The binder covers a surface made mostly of loops on the Rieske iron-sulfur subunit of the cytochrome bc1 complex from Nocardiopsaceae. This patch is rich in acidic side chains, with some nonpolar residues and lysines among them.

Target sequence: MSRRRLLGTAGAAAAVTAVSACGEPPSPQEVRRGHVVGQTTDVPEGGGKVFSHSKLVVTQPEEGEYKAFSAACTHGGCTVQEVDGEVIRCLCHGSEFDMVSGEPLAGPAKEPLAPFTVTIDGTDIILD

The starting design is a helical minibinder of 86 residues: GILEIVIRIIKEITRKISKRKTKKMAKRHRRLMKQGRGQQARREYRRKAMMIRMIRRKIRILMKTVKNPAILIILVRKYIKALLAL

This is the structural model for those sequences.
């Protein structure tokens, strides 16, 4: 009848282990090598699409030519919200970036959006 | 066919020229921005980017509408020269 309560110790160890797993969503670099960012059907010709889950913006300046950039605005780190016409827009402070090169064209941002490369497989947009 | 081959070559040449020009534009843009000449940098970049897009649109229309490969080469040549001159 020696019931020893297994108290606290196992729970504390599990909590410590769980804390080490409190990761943020992976960055584009952490999910590289075949991650499907989205579909080409979501990226209008002459425009683009923000894929918030991947933190990427993908543009299609010419039919079948795709460009990809970090969606992290270089002023303040906001996620860019839209591609409107030929510019990528961060509505936090009004920064705008060129959809071809990522160069800052309006607002307070001074640095271009970080470029990434994608491969198209069928309609899948795959982060290299 | 010969027309398909010509179109493929025009697309590749146009893509390579545009990529090289855009790299040069971005490099100059970054230089001017670092020098505190941001208004000039943005104005120059927008103008050249618009000119590249306009020229490429004209080439695209010709590739879709001109069915004689020799005529297509003749008509596209002036636009490729315009791209090189930017």
């Amino acid at each position: 009848m020696s019931r020893r309560r297994l108290l606290g110790t196992a729970g504390a160890a599990a909590a410590v282990t769980a804390v080490s797993a409190c990761g943020e969503p992976p960055s584009p670099q952490e999910v590289r090598r075949g991650h499907v960012v989205g579909q080409t059907t979501d990226v209008p010709e002459g425009g683009g699409k923000v894929f918030s889950h991947s933190k990427l913006v993908v543009t299609q300046p010419e039919e079948g030519e795709y460009k990809a950039f970090s969606a992290a605005c270089t002023h303040g780190g906001c996620t860019v919200q839209e591609v409107d016409g030929e510019v990528i827009r961060c509505l936090c402070h009004g920064s705008e970036f060129d959809m071809v090169s990522g160069e800052p064209l309006a607002g307070p941002a001074k640095e271009p959006l970080a470029p990434f490369t994608v491969t198209i497989d069928g309609t899948d947009i795959i982060l290299d | 066919g010969i027309l398909e081959i010509v179109i493929r070559i025009i697309k590749e040449i146009t893509r390579k020229i545009s990529k090289r020009k855009t790299k040069k534009m971005a490099k100059r843009h970054r230089r001017l921005m670092k020098q505190g000449r941001g208004q000039q940098a943005r104005r120059e970049y927008r103008r050249k980017a618009m000119m590249i897009r306009m020229i490429r649109r004209k080439i695209r229309i010709l590739m879709k509408t001109v069915k004689n490969p020799a005529i297509l080469i003749i008509l596209v040549r002036k636009y490729i020269k315009a791209l090189l001159a930017l």

Every structure and every effect on binding here is predicted by computer, not measured. Each design is compared with the reference, the best design so far, and its substitutions carry forward only if it becomes the new reference. Residues belong to the binder unless marked as the target's.

## Design 1

Q: What happens with Ala26 to Asn in helix 1 and Tyr45 to Asn in helix 2?

A: Predicted binding is far weaker. In the reference, Ala26 rests against target Glu103, while Tyr45 hydrogen-bonds to target Asp98 and Ser101 and lies against target Asp98, Glu103 and Leu105. The variant cannot be placed reliably. Asparagine is probably too short to replace the ring, though either substitution could be responsible.

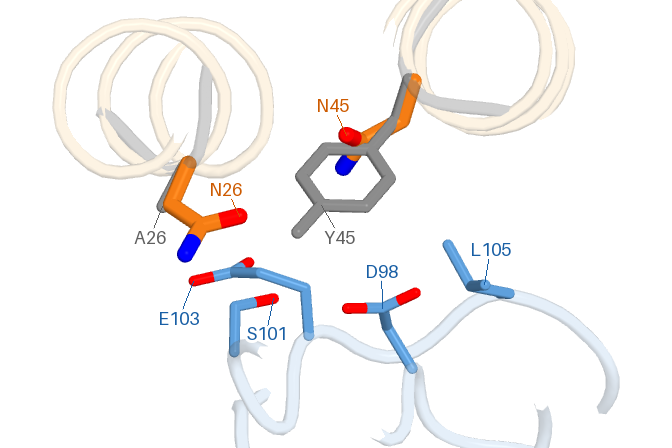
Ala26 to Asn and Tyr45 to Asn are overlaid on the reference pose, with old side chains gray, new ones orange, and target Asp98, Ser101, Glu103 and Leu105 blue. These views use one predicted model apiece and draw its polar contacts as dashes; the discussion ignores those that don't recur across predictions.

## Design 2

Q: How does His29 to Lys in helix 1 fare alongside Arg42 to Lys in helix 2?

A: The design scores far below the reference. His29 normally hydrogen-bonds to target Glu103 and the backbone of target Pro104, and Arg42 to the backbone of target Gly107 and Ala109. With both lysines, no dependable pose emerges, suggesting that positive charge alone cannot replace this arrangement of bonds.

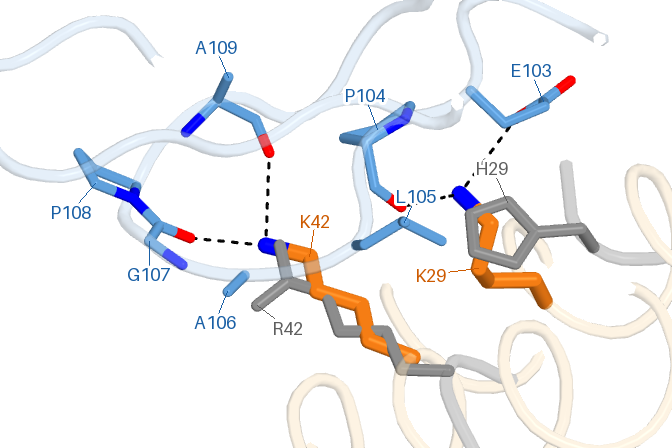
His29 to Lys and Arg42 to Lys appear beside the target loop from Glu103 to Ala109.

## Design 3

Q: What follows from Ala26 to Glu and Arg30 to Ala, both in helix 1?

A: Predicted binding is greatly reduced. Both original residues touch target Glu103, Arg30 through a salt bridge, and the variant's placement is uncertain. Removing a positive partner while adding a negative neighbor plausibly turns attraction into repulsion.

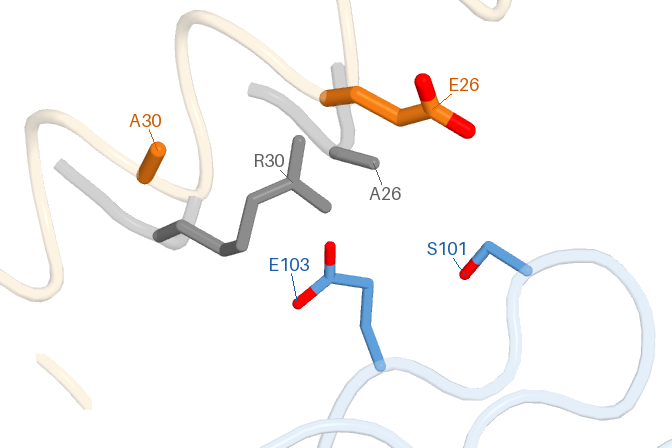
Ala26 to Glu and Arg30 to Ala are shown with target Ser101 and Glu103.

## Design 4

Q: What does Met33 to Arg do in helix 1?

A: The design is predicted to bind much more weakly. Met33 lies against target Lys110, and arginine leaves the binder without a clear pose. Although the surface is acidic overall, this position faces a positive residue that may repel it.

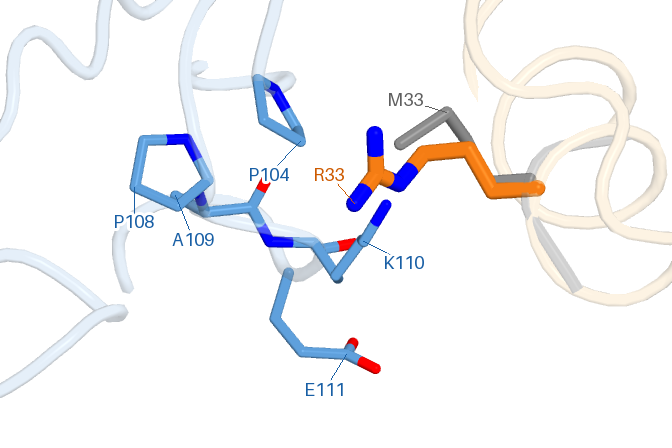
Met33 to Arg is overlaid on the reference pose near target Pro104, Ala109 and Lys110.

## Design 5

Q: What is the effect of Arg46 to Gln in helix 2?

A: The variant is predicted to bind far worse. Arg46 touches target Leu105 and hydrogen-bonds to its backbone. Gln46 instead meets target Ala106, and the binder sits differently. The shorter, neutral side chain may be unable to hold the original arrangement.

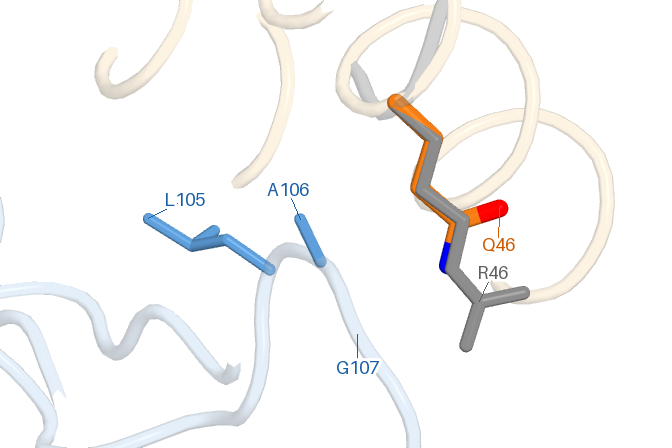
Arg46 to Gln is shown with target Leu105, Ala106 and Gly107, with the old binder superimposed on the new pose.

## Design 6

Q: How do Arg15 to His and Met33 to Tyr act together in helix 1?

A: Predicted binding is much weaker. In the reference, Arg15 contacts target Glu65 and Met33 contacts target Lys110. The variant has no trustworthy pose, so the contacts cannot show whether lost charge or added bulk matters more.

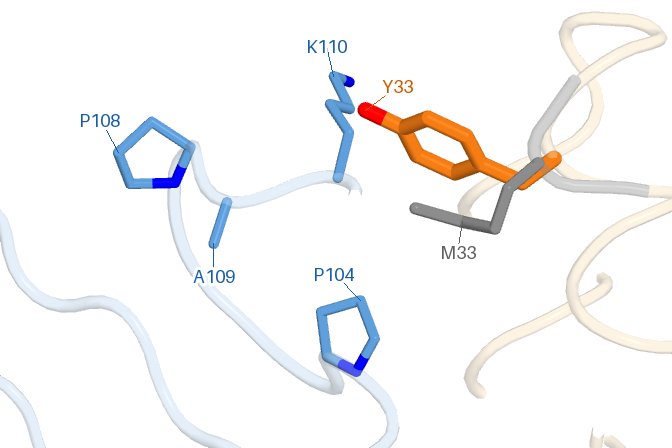
Met33 to Tyr is overlaid on the reference pose beside target Pro104, Pro108, Ala109 and Lys110.

## Design 7

Q: What about Arg42 to Asp with Arg56 to Lys, both in helix 2?

A: This pair scores far below the reference. Arg42 ordinarily bonds to the target's loop backbone, while Arg56 touches target Glu62 and forms a salt bridge with target Glu65. The new contacts are uncertain. Aspartate cannot donate arginine's hydrogen bonds, a likely cost, but Lys56 may also contribute.

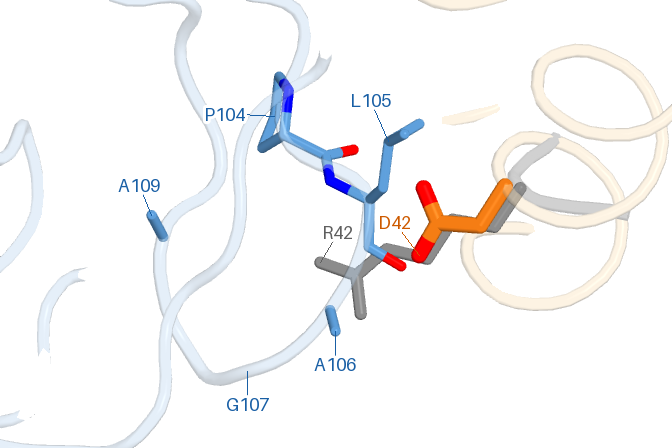
Arg42 to Asp is superimposed on the reference pose near target Leu105, Ala106, Gly107 and Ala109.

## Design 8

Q: How does Arg42 to His fare on its own?

A: Predicted binding is sharply reduced. Besides its backbone bonds, Arg42 lies along target Leu105 and Ala106, and with histidine the binder finds no convincing position. This single substitution shows that Arg42 matters, probably for its reach, charge and hydrogen-bond donors.

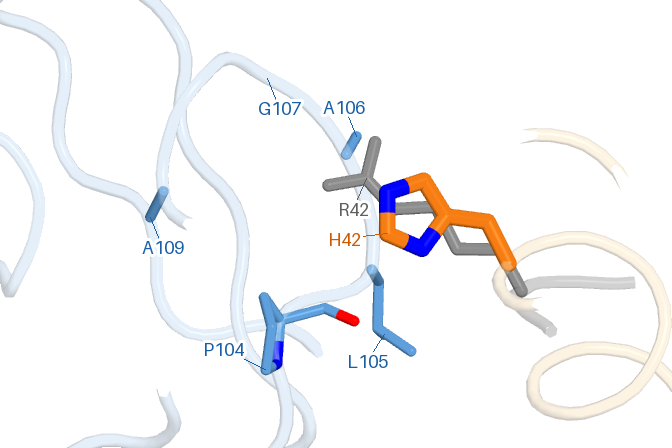
Arg42 to His is drawn with target Leu105, Ala106, Gly107 and Ala109.

## Design 9

Q: What comes of Thr22 to Tyr in helix 1?

A: The design is predicted to bind better and becomes the reference. Thr22 only grazes target Val100 and Ser101, whereas Tyr22 settles against that valine. The larger ring appears to cover nonpolar surface that threonine hardly reaches.

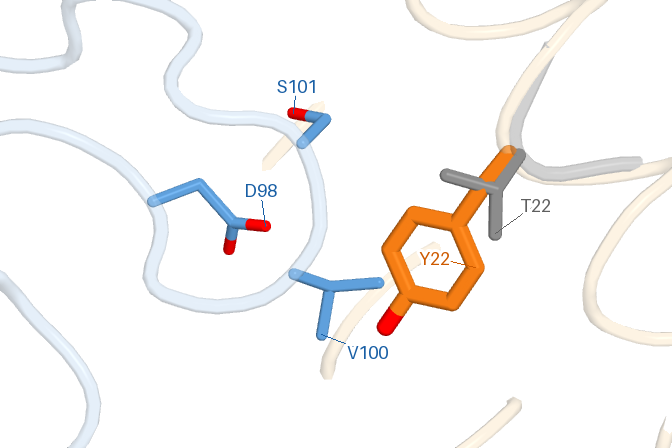
Thr22 to Tyr appears with target Asp98, Val100 and Ser101.

## Design 10

Q: What does Arg30 to Val do in helix 1?

A: Predicted binding is far weaker. In the new reference, Arg30 forms a salt bridge with target Glu103 and touches target Pro112. Val30 meets target Leu105 in an altered pose, a nonpolar contact that apparently cannot make up for the charge pair.

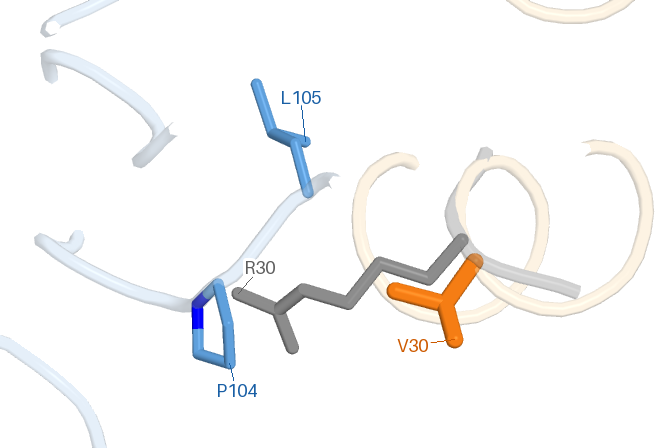
Arg30 to Val is shown near target Pro104 and Leu105, with the old binder superimposed on the new pose.

## Design 11

Q: How does helix 1 respond to Ala26 to Ile?

A: Predicted binding is improved, and Ile26 joins Tyr22 in the reference. Isoleucine keeps alanine's contact with target Glu103 and also reaches target Ser101, probably filling spare room without adding charge. Elsewhere, Arg30 now nestles against target Glu103, and Arg46 gains a salt bridge with target Glu96.

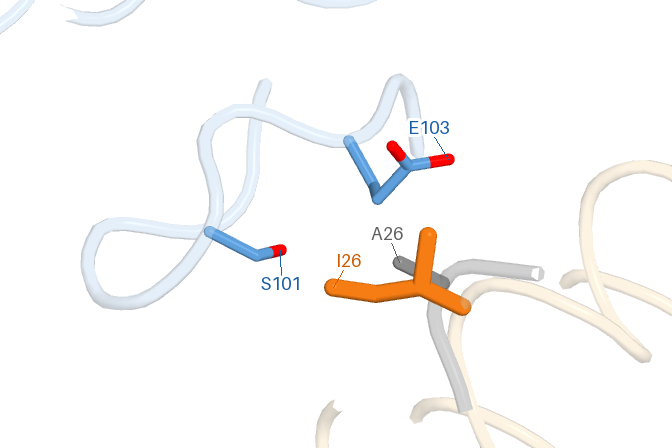
Ala26 to Ile is drawn beside target Ser101 and Glu103.

## Design 12

Q: What happens when His29 to Trp accompanies Arg56 to Lys?

A: The design is predicted to bind much worse. His29 bonds to target Glu103 and Pro104 in the reference, and Arg56 pairs with target Glu65, but the variant's pose is unresolved. Tryptophan may crowd the loop. However, Lys56 also appears in Design 7 and is not tested alone, so the cause stays open.

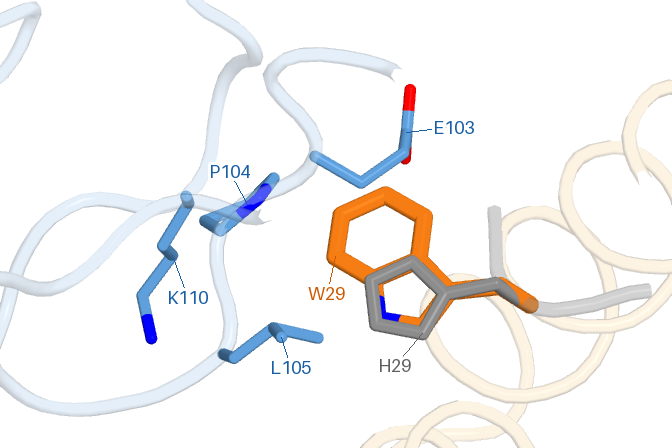
His29 to Trp is overlaid on the reference pose with target Glu103, Pro104, Leu105 and Lys110.

## Design 13

Q: What is the effect of Tyr45 to Met in helix 2?

A: The variant scores far below the reference. Methionine still touches target Glu103 and Leu105 but loses the hydrogen bonds to target Asp98 and Ser101. His29 also trades its hydrogen bond to target Glu103 for simple contact. Nonpolar bulk seems insufficient here without tyrosine's ring and hydroxyl.

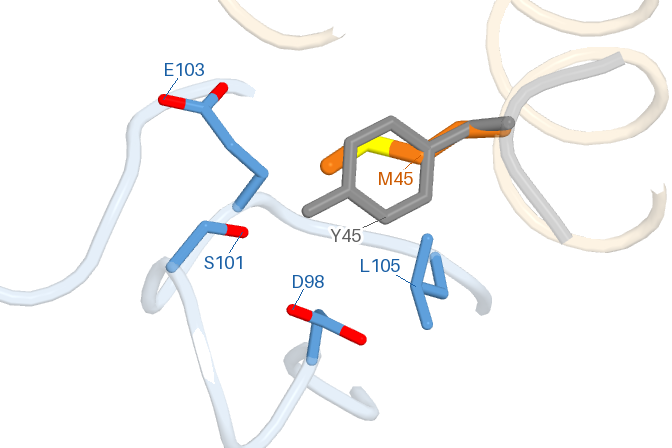
Tyr45 to Met appears among target Asp98, Ser101, Glu103 and Leu105.

## Design 14

Q: How does Arg30 to Phe fare?

A: It is predicted to bind far more weakly. Arg30 both leans on target Glu103 and pairs with its charge, while the phenylalanine variant cannot be positioned with confidence. As with valine, the missing salt bridge is a likely cause.

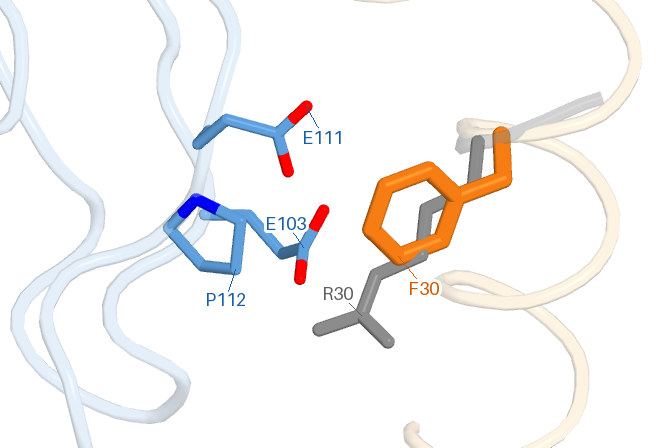
Arg30 to Phe is superimposed on the reference pose near target Glu103, Glu111 and Pro112.

## Design 15

Q: What follows from Lys19 to Asp and Lys23 to Gln in helix 1?

A: Predicted binding is stronger, and both substitutions enter the reference. Neither lysine has a lasting contact with the target. Asp19 forms a salt bridge with target Lys67, while Gln23 remains without a steady partner. The new charge pair is a plausible explanation, although neither substitution is tested separately.

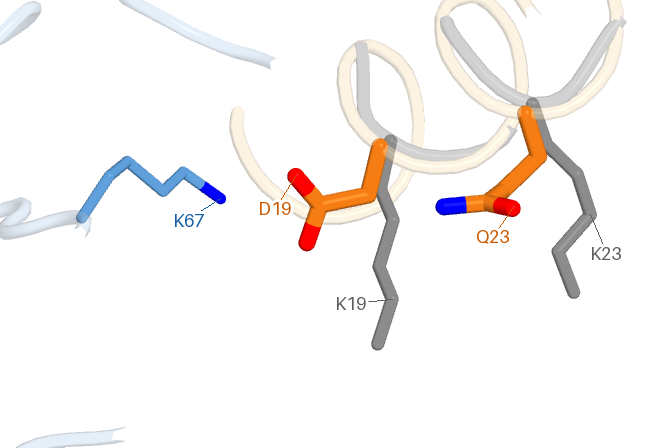
Lys19 to Asp and Lys23 to Gln are shown with target Lys67.

## Design 16

Q: What does Lys64 to Arg do in helix 2?

A: Predicted binding is essentially unchanged, so the reference keeps Lys64. Lysine only brushes target Glu63, whereas arginine forms salt bridges with target Glu45 and Glu63. These contacts do not explain the lack of improvement.

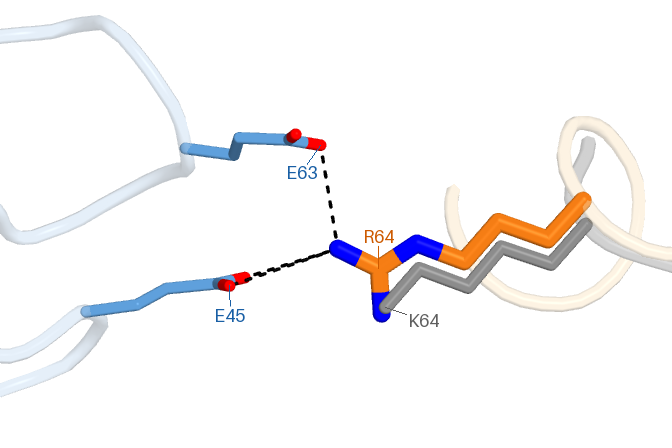
Lys64 to Arg is drawn with target Glu45 and Glu63.

## What the predictions favor

The best design overall is Design 15, which is predicted to bind far more tightly than the start. It carries Lys19 to Asp, Thr22 to Tyr, Lys23 to Gln and Ala26 to Ile.

Final sequence: GILEIVIRIIKEITRKISDRKYQKMIKRHRRLMKQGRGQQARREYRRKAMMIRMIRRKIRILMKTVKNPAILIILVRKYIKALLAL

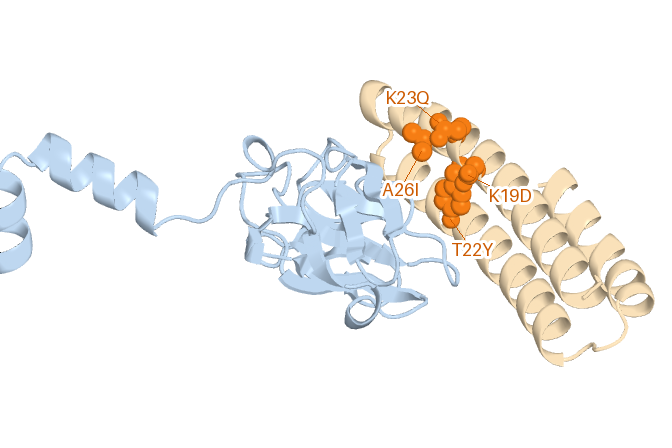
The whole final complex shows the target in pale blue and the binder in pale orange, with side chains that differ from the start as orange spheres.

The predictions favor a binder that grips the target from Asp98 to Lys110 with well-placed hydrogen bonds. Tyrosine at 45 combines packing with bonds to target Asp98 and Ser101. Arginine at 42 reaches the loop backbone, and arginine at 46 meets target Leu105 and Glu96. Arginine at 30 and histidine at 29 engage target Glu103, though His29 is varied only in paired substitutions.

Around this core, they favor uncharged side chains large enough to reach the surface: tyrosine at 22, isoleucine at 26 and methionine at 33. Farther out, the best design matches charges locally, with Asp19 facing target Lys67 and arginines 53, 56 and 60 pairing with target Glu86, Glu65 and Glu62, respectively.

The predictions argue against shortening Arg42 or Arg46, replacing Arg30 or Tyr45 with purely nonpolar side chains, and placing a positive charge opposite target Lys110. An extra salt bridge, as at position 64, does not by itself ensure stronger predicted binding.